Side-chain edits in a minibinder against YlqD

Our target is the YlqD protein from Bacillaceae: MQILHTVTVKQILTEKTKQASEKKISQELLQLEKESEQLKFEEKKLLKGNHSASAVKQHISKELAQREEKKKTLEFQLAQLHILPLGSELKSQELTGIVDINIGDVWDEQLLHKTILLKDGKVVDIR

Our starting design is a minibinder of 63 residues: NLDEPISDEQIAEYLQALQDLEDAGKVDPATALKKMREFTAAVRKGAPASTHHEFMRELAKFA

The predicted pose of the binder on its target:
């Protein structure tokens, strides 16, 4: 009989994956800064037009707050990369897998949960 | 030994726990960043392993 179980995927932090993640996060931060400045410029234009000042400020404030929240999440991830030692195992995703169960099987955590460990794109351990 | 500095394994443990809380929505991004910075500052000052236990206990309050 087949059932579903949880699979956690972890990545080993290598110099290669650290540098790639740092570059990606830095690019996302720069994009968010650009979008925030565009929103501030658009707010000034809309306030000078025939638009409700209250509606404009509420809309722009919401858009800016969303981007500020994303920036703080990315800043956390970037700071994490700087303090974590190389070789650390970082959770990258959770998957749902299929497992076979048979009469006599032990009903325990090893049946219900597996971890896949990746290093530079390769599966190096399953536990 | 609780008098030894916070180890690499303890650093990874704390940061993973904090990330798990943020992912679960139990800690907002600004609070998560603040707590990471407080922990990082303690590590840089050579805080002992007993301090790591205190940090972990404080995270449990958000569960």
């Amino acid at each position: 009989m087949q059932i579903l179980h949880t699979v956690t995927v972890k990545q080993i932090l290598t110099e290669k994956t650290k540098q790639a993640s740092e570059k990606k996060i830095s690019q996302e931060l720069l994009q968010l800064e650009k979008e925030s400045e565009q929103l501030k410029f658009e707010e000034k234009k809309l306030l000078k037009g025939n638009h409700s000042a209250s509606a404009v400020k509420q809309h722009i404030s919401k858009e800016l707050a969303q981007r500020e929240e994303k920036k703080k999440t990315l800043e956390f991830q970037l700071a994490q990369l700087h303090i974590l030692p190389l070789g650390s195992e970082l959770k990258s995703q959770e998957l749902t897998g299929i497992v076979d169960i048979n009469i006599g099987d032990v009903w325990d955590e090893q049946l219900l949960h597996k971890t896949i460990l990746l290093k530079d794109g390769k599966v190096v351990d399953i536990r | 030994n609780l008098d030894e500095p916070i180890s690499d394994e303890q650093i990874a443990e704390y940061l993973q726990a904090l990330q798990d809380l943020e992912d679960a929505g139990k800690v907002d991004p600004a609070t998560a960043l603040k707590k990471m910075r407080e922990f990082t500052a303690a590590v840089r000052k050579g805080a002992p392993a007993s301090t790591h236990h205190e940090f972990m206990r404080e995270l449990a309050k958000f569960a």

The site to watch runs from E69 to K91 of the target. A helical stretch presents F76, A79 and I83 among polar neighbours such as K72, T73 and Q80. A loop, L84 to L86, then leads into a strand carrying S88, L90 and K91.

All the structures and binding effects here come from computer models, and none has been measured. At each step we edit the best design so far, called the reference, and compare the variant with it.

Step 1. We begin with L33R, in the binder's second helix, and predicted affinity goes down. A hydrophobic side chain becomes a long, charged one, but neither the start nor the variant settles into a reliable pose, so contacts cannot tell us why this hurts. We keep L33.

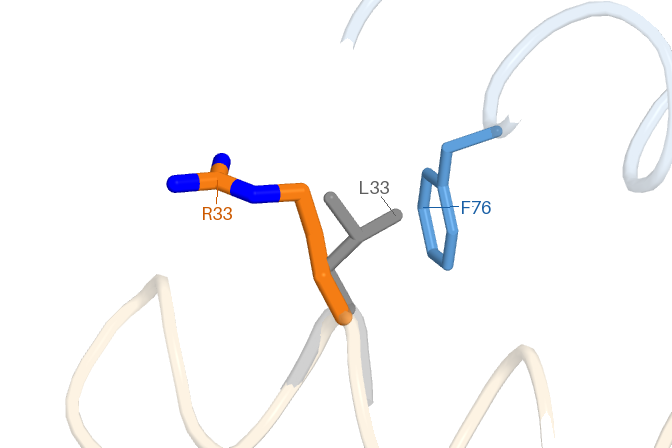
L33R near target F76, with the old binder laid onto the new pose, the old side chain gray, the new one orange and target residues blue. These views use one predicted model apiece and draw its polar contacts as dashes; some don't hold up in repeat predictions, and the text doesn't count them.

Step 2. If we make D20K + L33V, binding is likely to be poorer. One edit reverses a charge on the first helix, and the other shortens a hydrophobic side chain on the second. The pose remains uncertain and we cannot separate the two effects, so both edits are dropped.

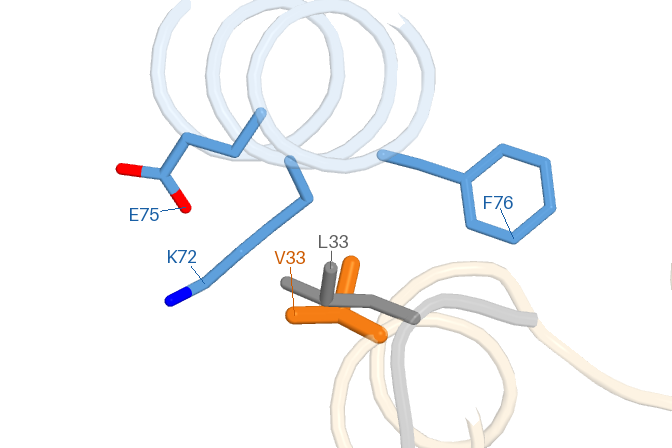
L33V beside target K72, E75 and F76.

Step 3. With P29Y, the binder is expected to hold the target more loosely. A compact, rigid proline in the second helix gives way to a large aromatic ring. Again we have no dependable contacts to interpret, and the start remains the reference.

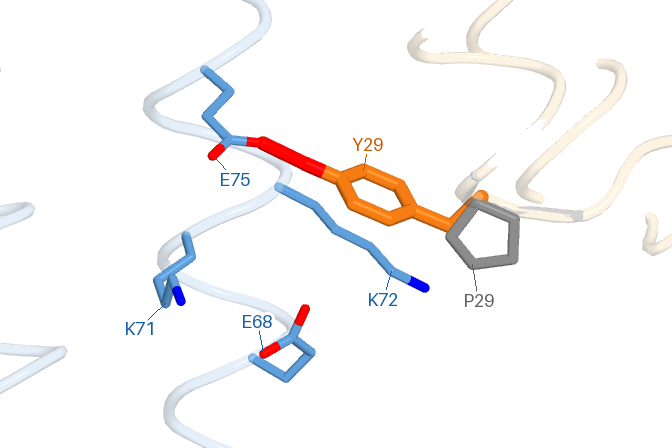
P29Y with target E68, K71, K72 and E75, the old binder laid onto the new pose.

Step 4. For D8L, the predicted outcome is a loss of affinity. Trading an acid for leucine adds hydrophobic surface to the first helix, yet the binder still finds no well-defined place on the target, and the loss goes unexplained. D8 stays.

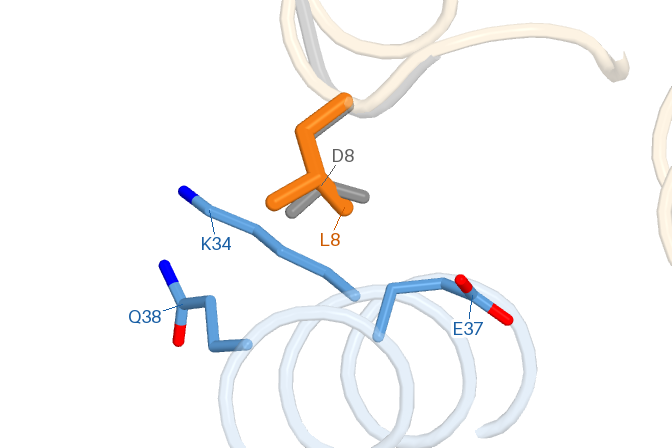
D8L with target K34, E37 and Q38, the old binder laid onto the new pose.

Step 5. Set A12R against the reference, and the predicted advantage goes to the variant by a wide margin. We now have a confidently modelled pose. From the first helix, R12 lies against target P85 and S88 and makes a hydrogen bond to S88. Arginine offers a long stem for packing and a tip that donates hydrogen bonds, neither of which alanine has, so it plausibly anchors the binder where the target's loop meets the strand. We carry A12R forward.

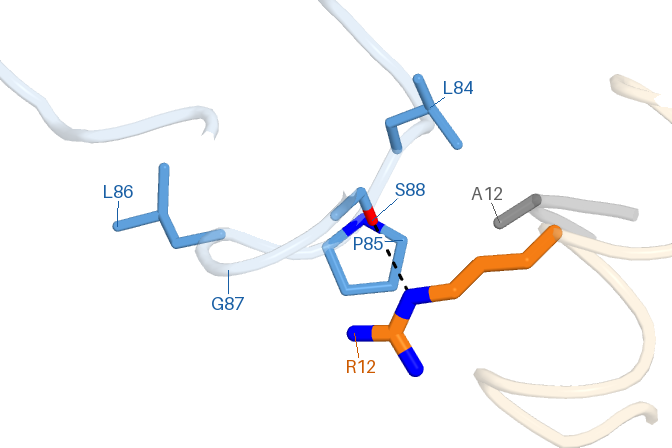
A12R beside the target stretch from L84 to S88.

Step 6. Predicted affinity for the L15V variant goes up. Leucine at this first-helix position touches target L84, whereas valine touches both Q80 and L84. Binder I11 also reaches target L84, and binder Q19 gains a hydrogen bond to target Q80, although binder M36 loses its contact with Q80. The smaller side chain may let the helix sit more snugly. L15V joins the reference.

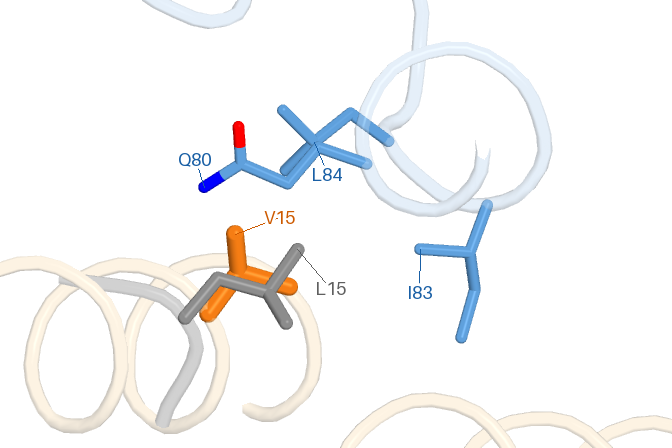
L15V with target Q80, I83 and L84.

Step 7. If we make A30Y, binding is likely to be comparable. On the second helix, alanine only grazes target K72, while tyrosine rests against E68 and K72. Meanwhile binder L33 loses its own contact with K72, so the gain and the loss may cancel. We keep A30.

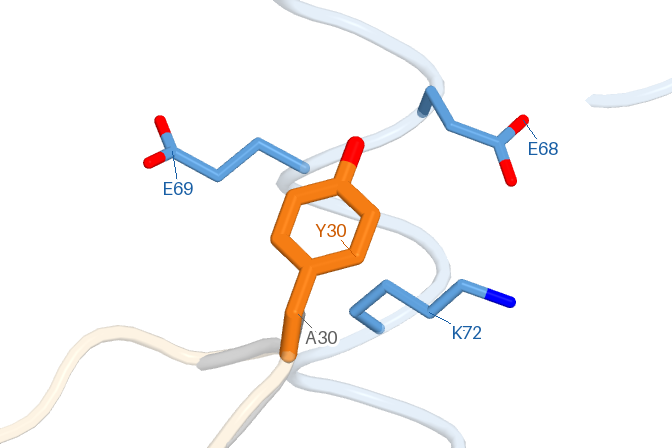
A30Y with target E68, E69 and K72.

Step 8. With L18F in the first helix, the modelled binder grips more loosely. Both side chains meet target F76, so the ring finds no new partner. Around it, binder I11 moves from target L84 to P85, binder F39 leaves target I83, and binder A30 and M36 pick up target K72 and Q80, respectively. The extra bulk may disturb the hydrophobic fit around I83 and L84. L18 stays.

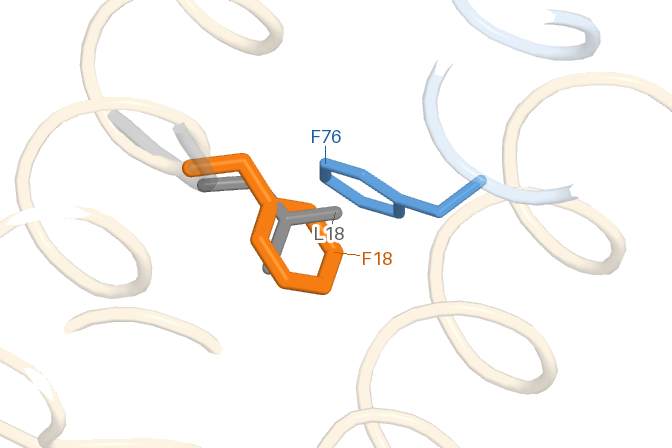
L18F next to target F76.

Step 9. For M36Y, the prediction is a large loss of affinity. Methionine reaches from the second helix to target F76 and A79. Tyrosine keeps both and adds packing and a hydrogen bond with Q80, but binder I11 loses target L84 and binder L33 loses target K72. A rigid ring probably fits this central spot less well than flexible methionine, though the contacts only partly explain so big a drop. We keep M36.

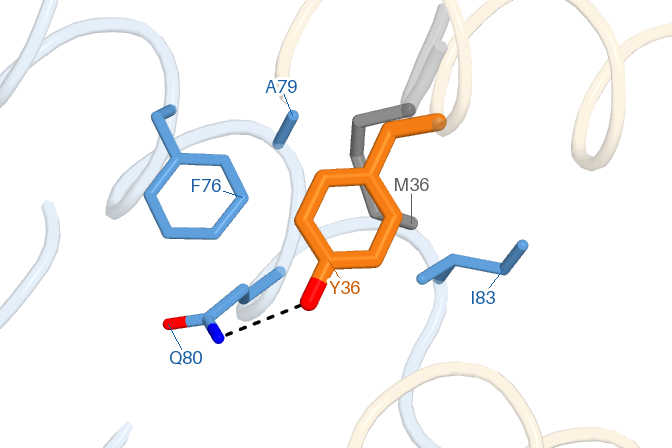
M36Y among target F76, A79, Q80 and I83.

Step 10. Compare I11D + P29Y with the reference, and the prediction strongly favors the reference. There, binder I11 lies against target I83 and L84, and binder P29 against target E69 and K72. The variant has no trustworthy pose at all. An acid facing two hydrophobic residues should be costly, but P29Y was also unfavorable alone in step 3, so either edit or both may be responsible. Neither is kept.

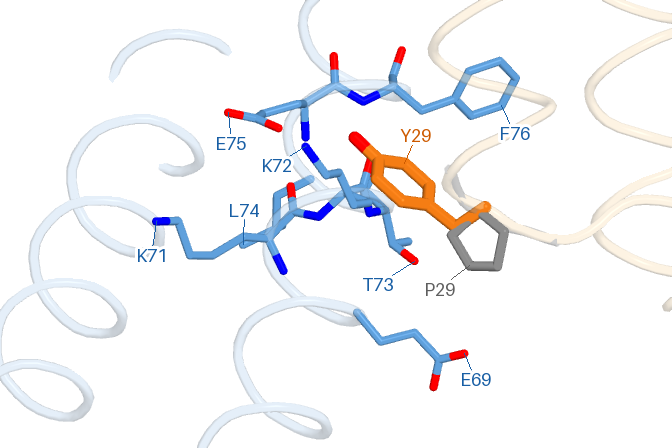
P29Y with target residues including E69, K72 and T73, the variant laid onto the earlier design's pose.

Step 11. Predicted affinity for the T40H variant stays about the same. Threonine on the second helix contacts target I83, and histidine extends that contact to H82. However, binder V43 loses target I83 and binder L33 loses target K72. Packing seems to be redistributed without a net benefit, and T40 stays.

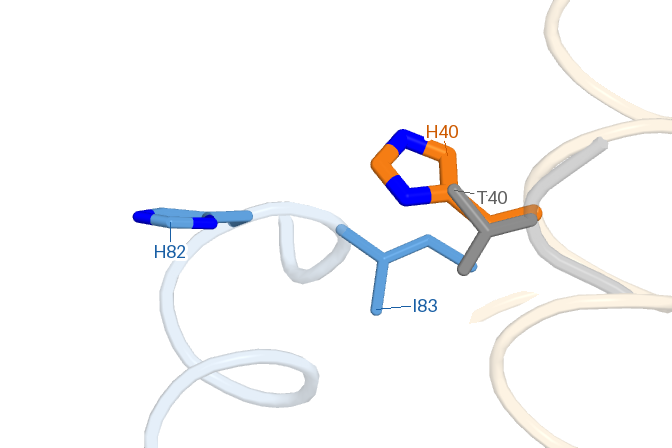
T40H with target H82 and I83.

Step 12. If we make V15H, binding is expected to be poorer. Histidine keeps valine's contact with target L84 but loses Q80, and the pose shifts. Binder I11 now touches target P85, binder Q19 hydrogen-bonds to the backbone of target E89, and binder D23 forms a salt bridge with target K10. In exchange, binder R12 gives up both its packing and its hydrogen bond with target S88, and binder L18 leaves target F76. The larger, more polar ring appears to push the helix off more valuable contacts. We keep V15.

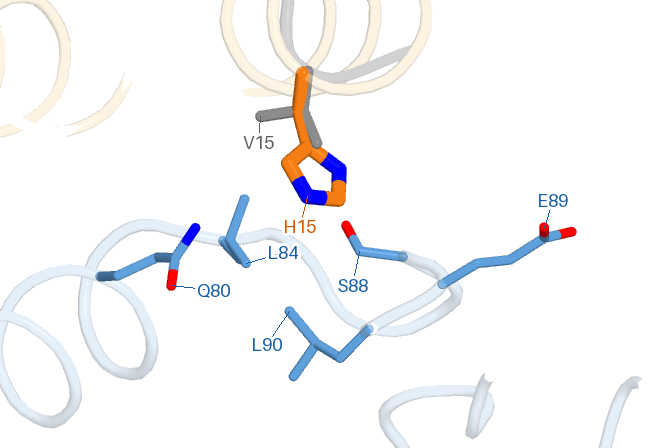
V15H with target Q80, L84, S88, E89 and L90, the old binder laid onto the new pose.

Step 13. With V15L + T40I, the binder is predicted to bind far more loosely. In the reference, V15 meets target Q80 and L84, and T40 meets target I83, but the variant can no longer be placed with confidence. Step 6 already favors valine over leucine, yet leucine did allow a defined pose in step 5. Added bulk on both helices may be too much, although we never see T40I alone. Both edits are dropped.

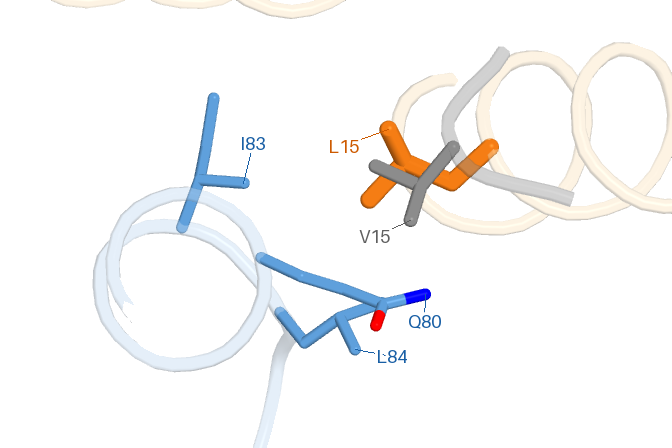
V15L with target Q80, I83 and L84.

Step 14. For A30K, the predicted outcome is essentially no change in affinity. Lysine, like alanine, only brushes target K72, and binder L33 loses its contact with that residue. Together with step 7, this suggests that binder position 30 sits at a tolerant edge of the interface. The reference stands.

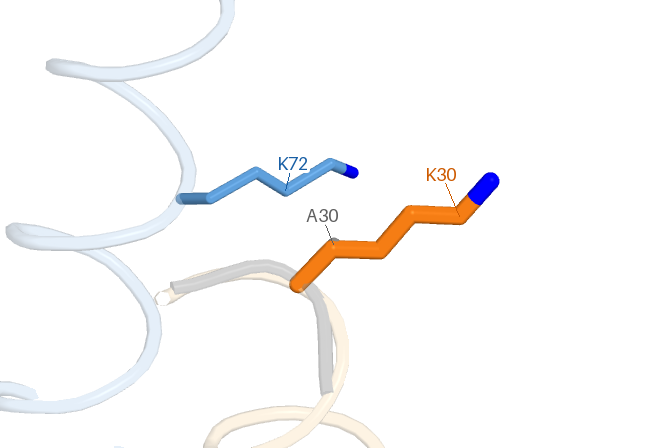
A30K near target K72.

Step 15. Set Q16F + E22F against the reference, and the computed advantage goes to the variant. Both edits lie on the first helix. Q16 has no consistent partner, whereas F16 rests on target L84 and L90. E22 only skims target T73 and F76, whereas F22 packs against both. Binder A30 also settles against target K72. The rings probably cover hydrophobic surface that the polar side chains left open, but we cannot divide the credit between them. We carry both forward.

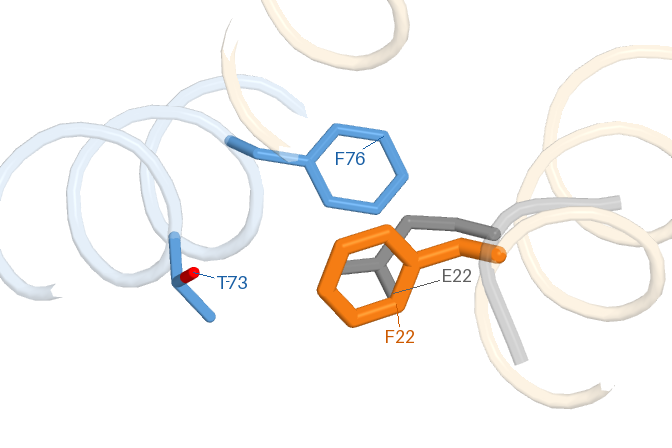
E22F with target T73 and F76.

Step 16. Predicted affinity for the P29H + V43M variant goes down. On the second helix, H29 keeps proline's contacts with target E69 and K72, adds T73, and hydrogen-bonds to E69 and T73. M43 touches target I83, as valine does. Binder R37 gains a salt bridge to target E75, while binder T40 loses target I83. These contacts do not readily explain the decline, though exposed polar bonds compete with water and may repay little. Neither edit is kept.

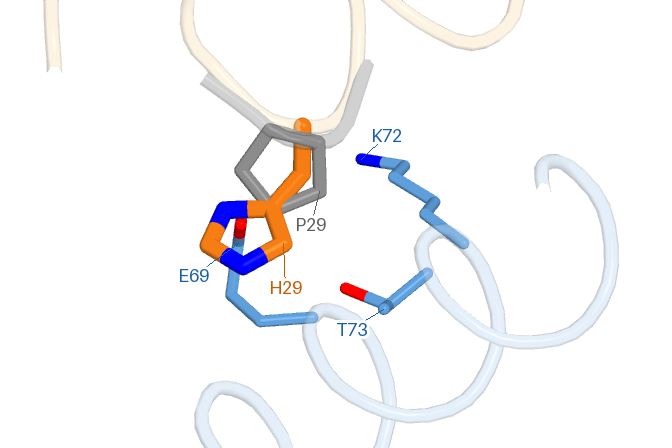
P29H with target E69, K72 and T73.

The best design overall is the one from step 15, carrying A12R + L15V + Q16F + E22F. It has a confidently modelled interface and is predicted to bind far better than the start.

Here is its sequence: NLDEPISDEQIREYVFALQDLFDAGKVDPATALKKMREFTAAVRKGAPASTHHEFMRELAKFA

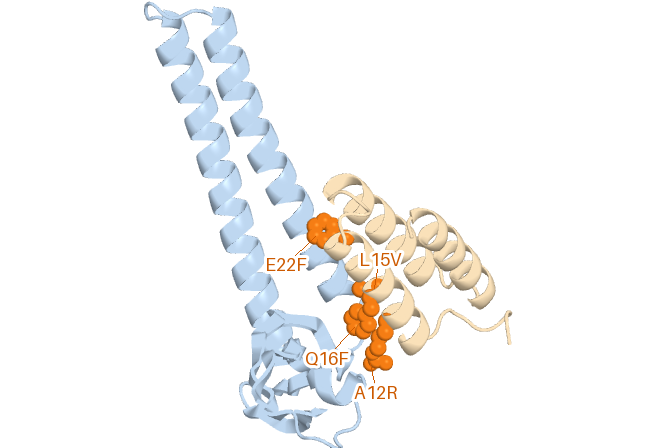
The whole final complex, with the target pale blue, the binder pale orange and the side chains that differ from the start shown as orange spheres.

So what does this target want from a binder? On the first helix, the predictions favor arginine at position 12, which in the final model lies against target P85 and S88 and hydrogen-bonds to S88 and the backbone of L86. They favor a small hydrophobic valine at 15, and phenylalanines at 16 and 22, judged as a pair. Binder I11 covers target I83 and L84, and binder L18 meets target F76. Polar support comes from binder Q19, bonded to target Q80, and binder D20, in a salt bridge with target K91.

On the second helix, the predictions favor keeping the largely hydrophobic face: P29 against target E69 and K72, then A32, L33 and the flexible M36 around target F76, and F39, T40 and V43 around target I83. Binder position 30 tolerates tyrosine or lysine, and 40 tolerates histidine, without predicted gain.

The predictions advise against larger side chains at binder position 15, phenylalanine at 18 and tyrosine at 36. With less structural evidence, they also discourage replacing D8, P29 or L33, or putting an acid at 11. A new hydrogen bond or salt bridge is no guarantee of better predicted binding here, especially when existing packing is lost along with it.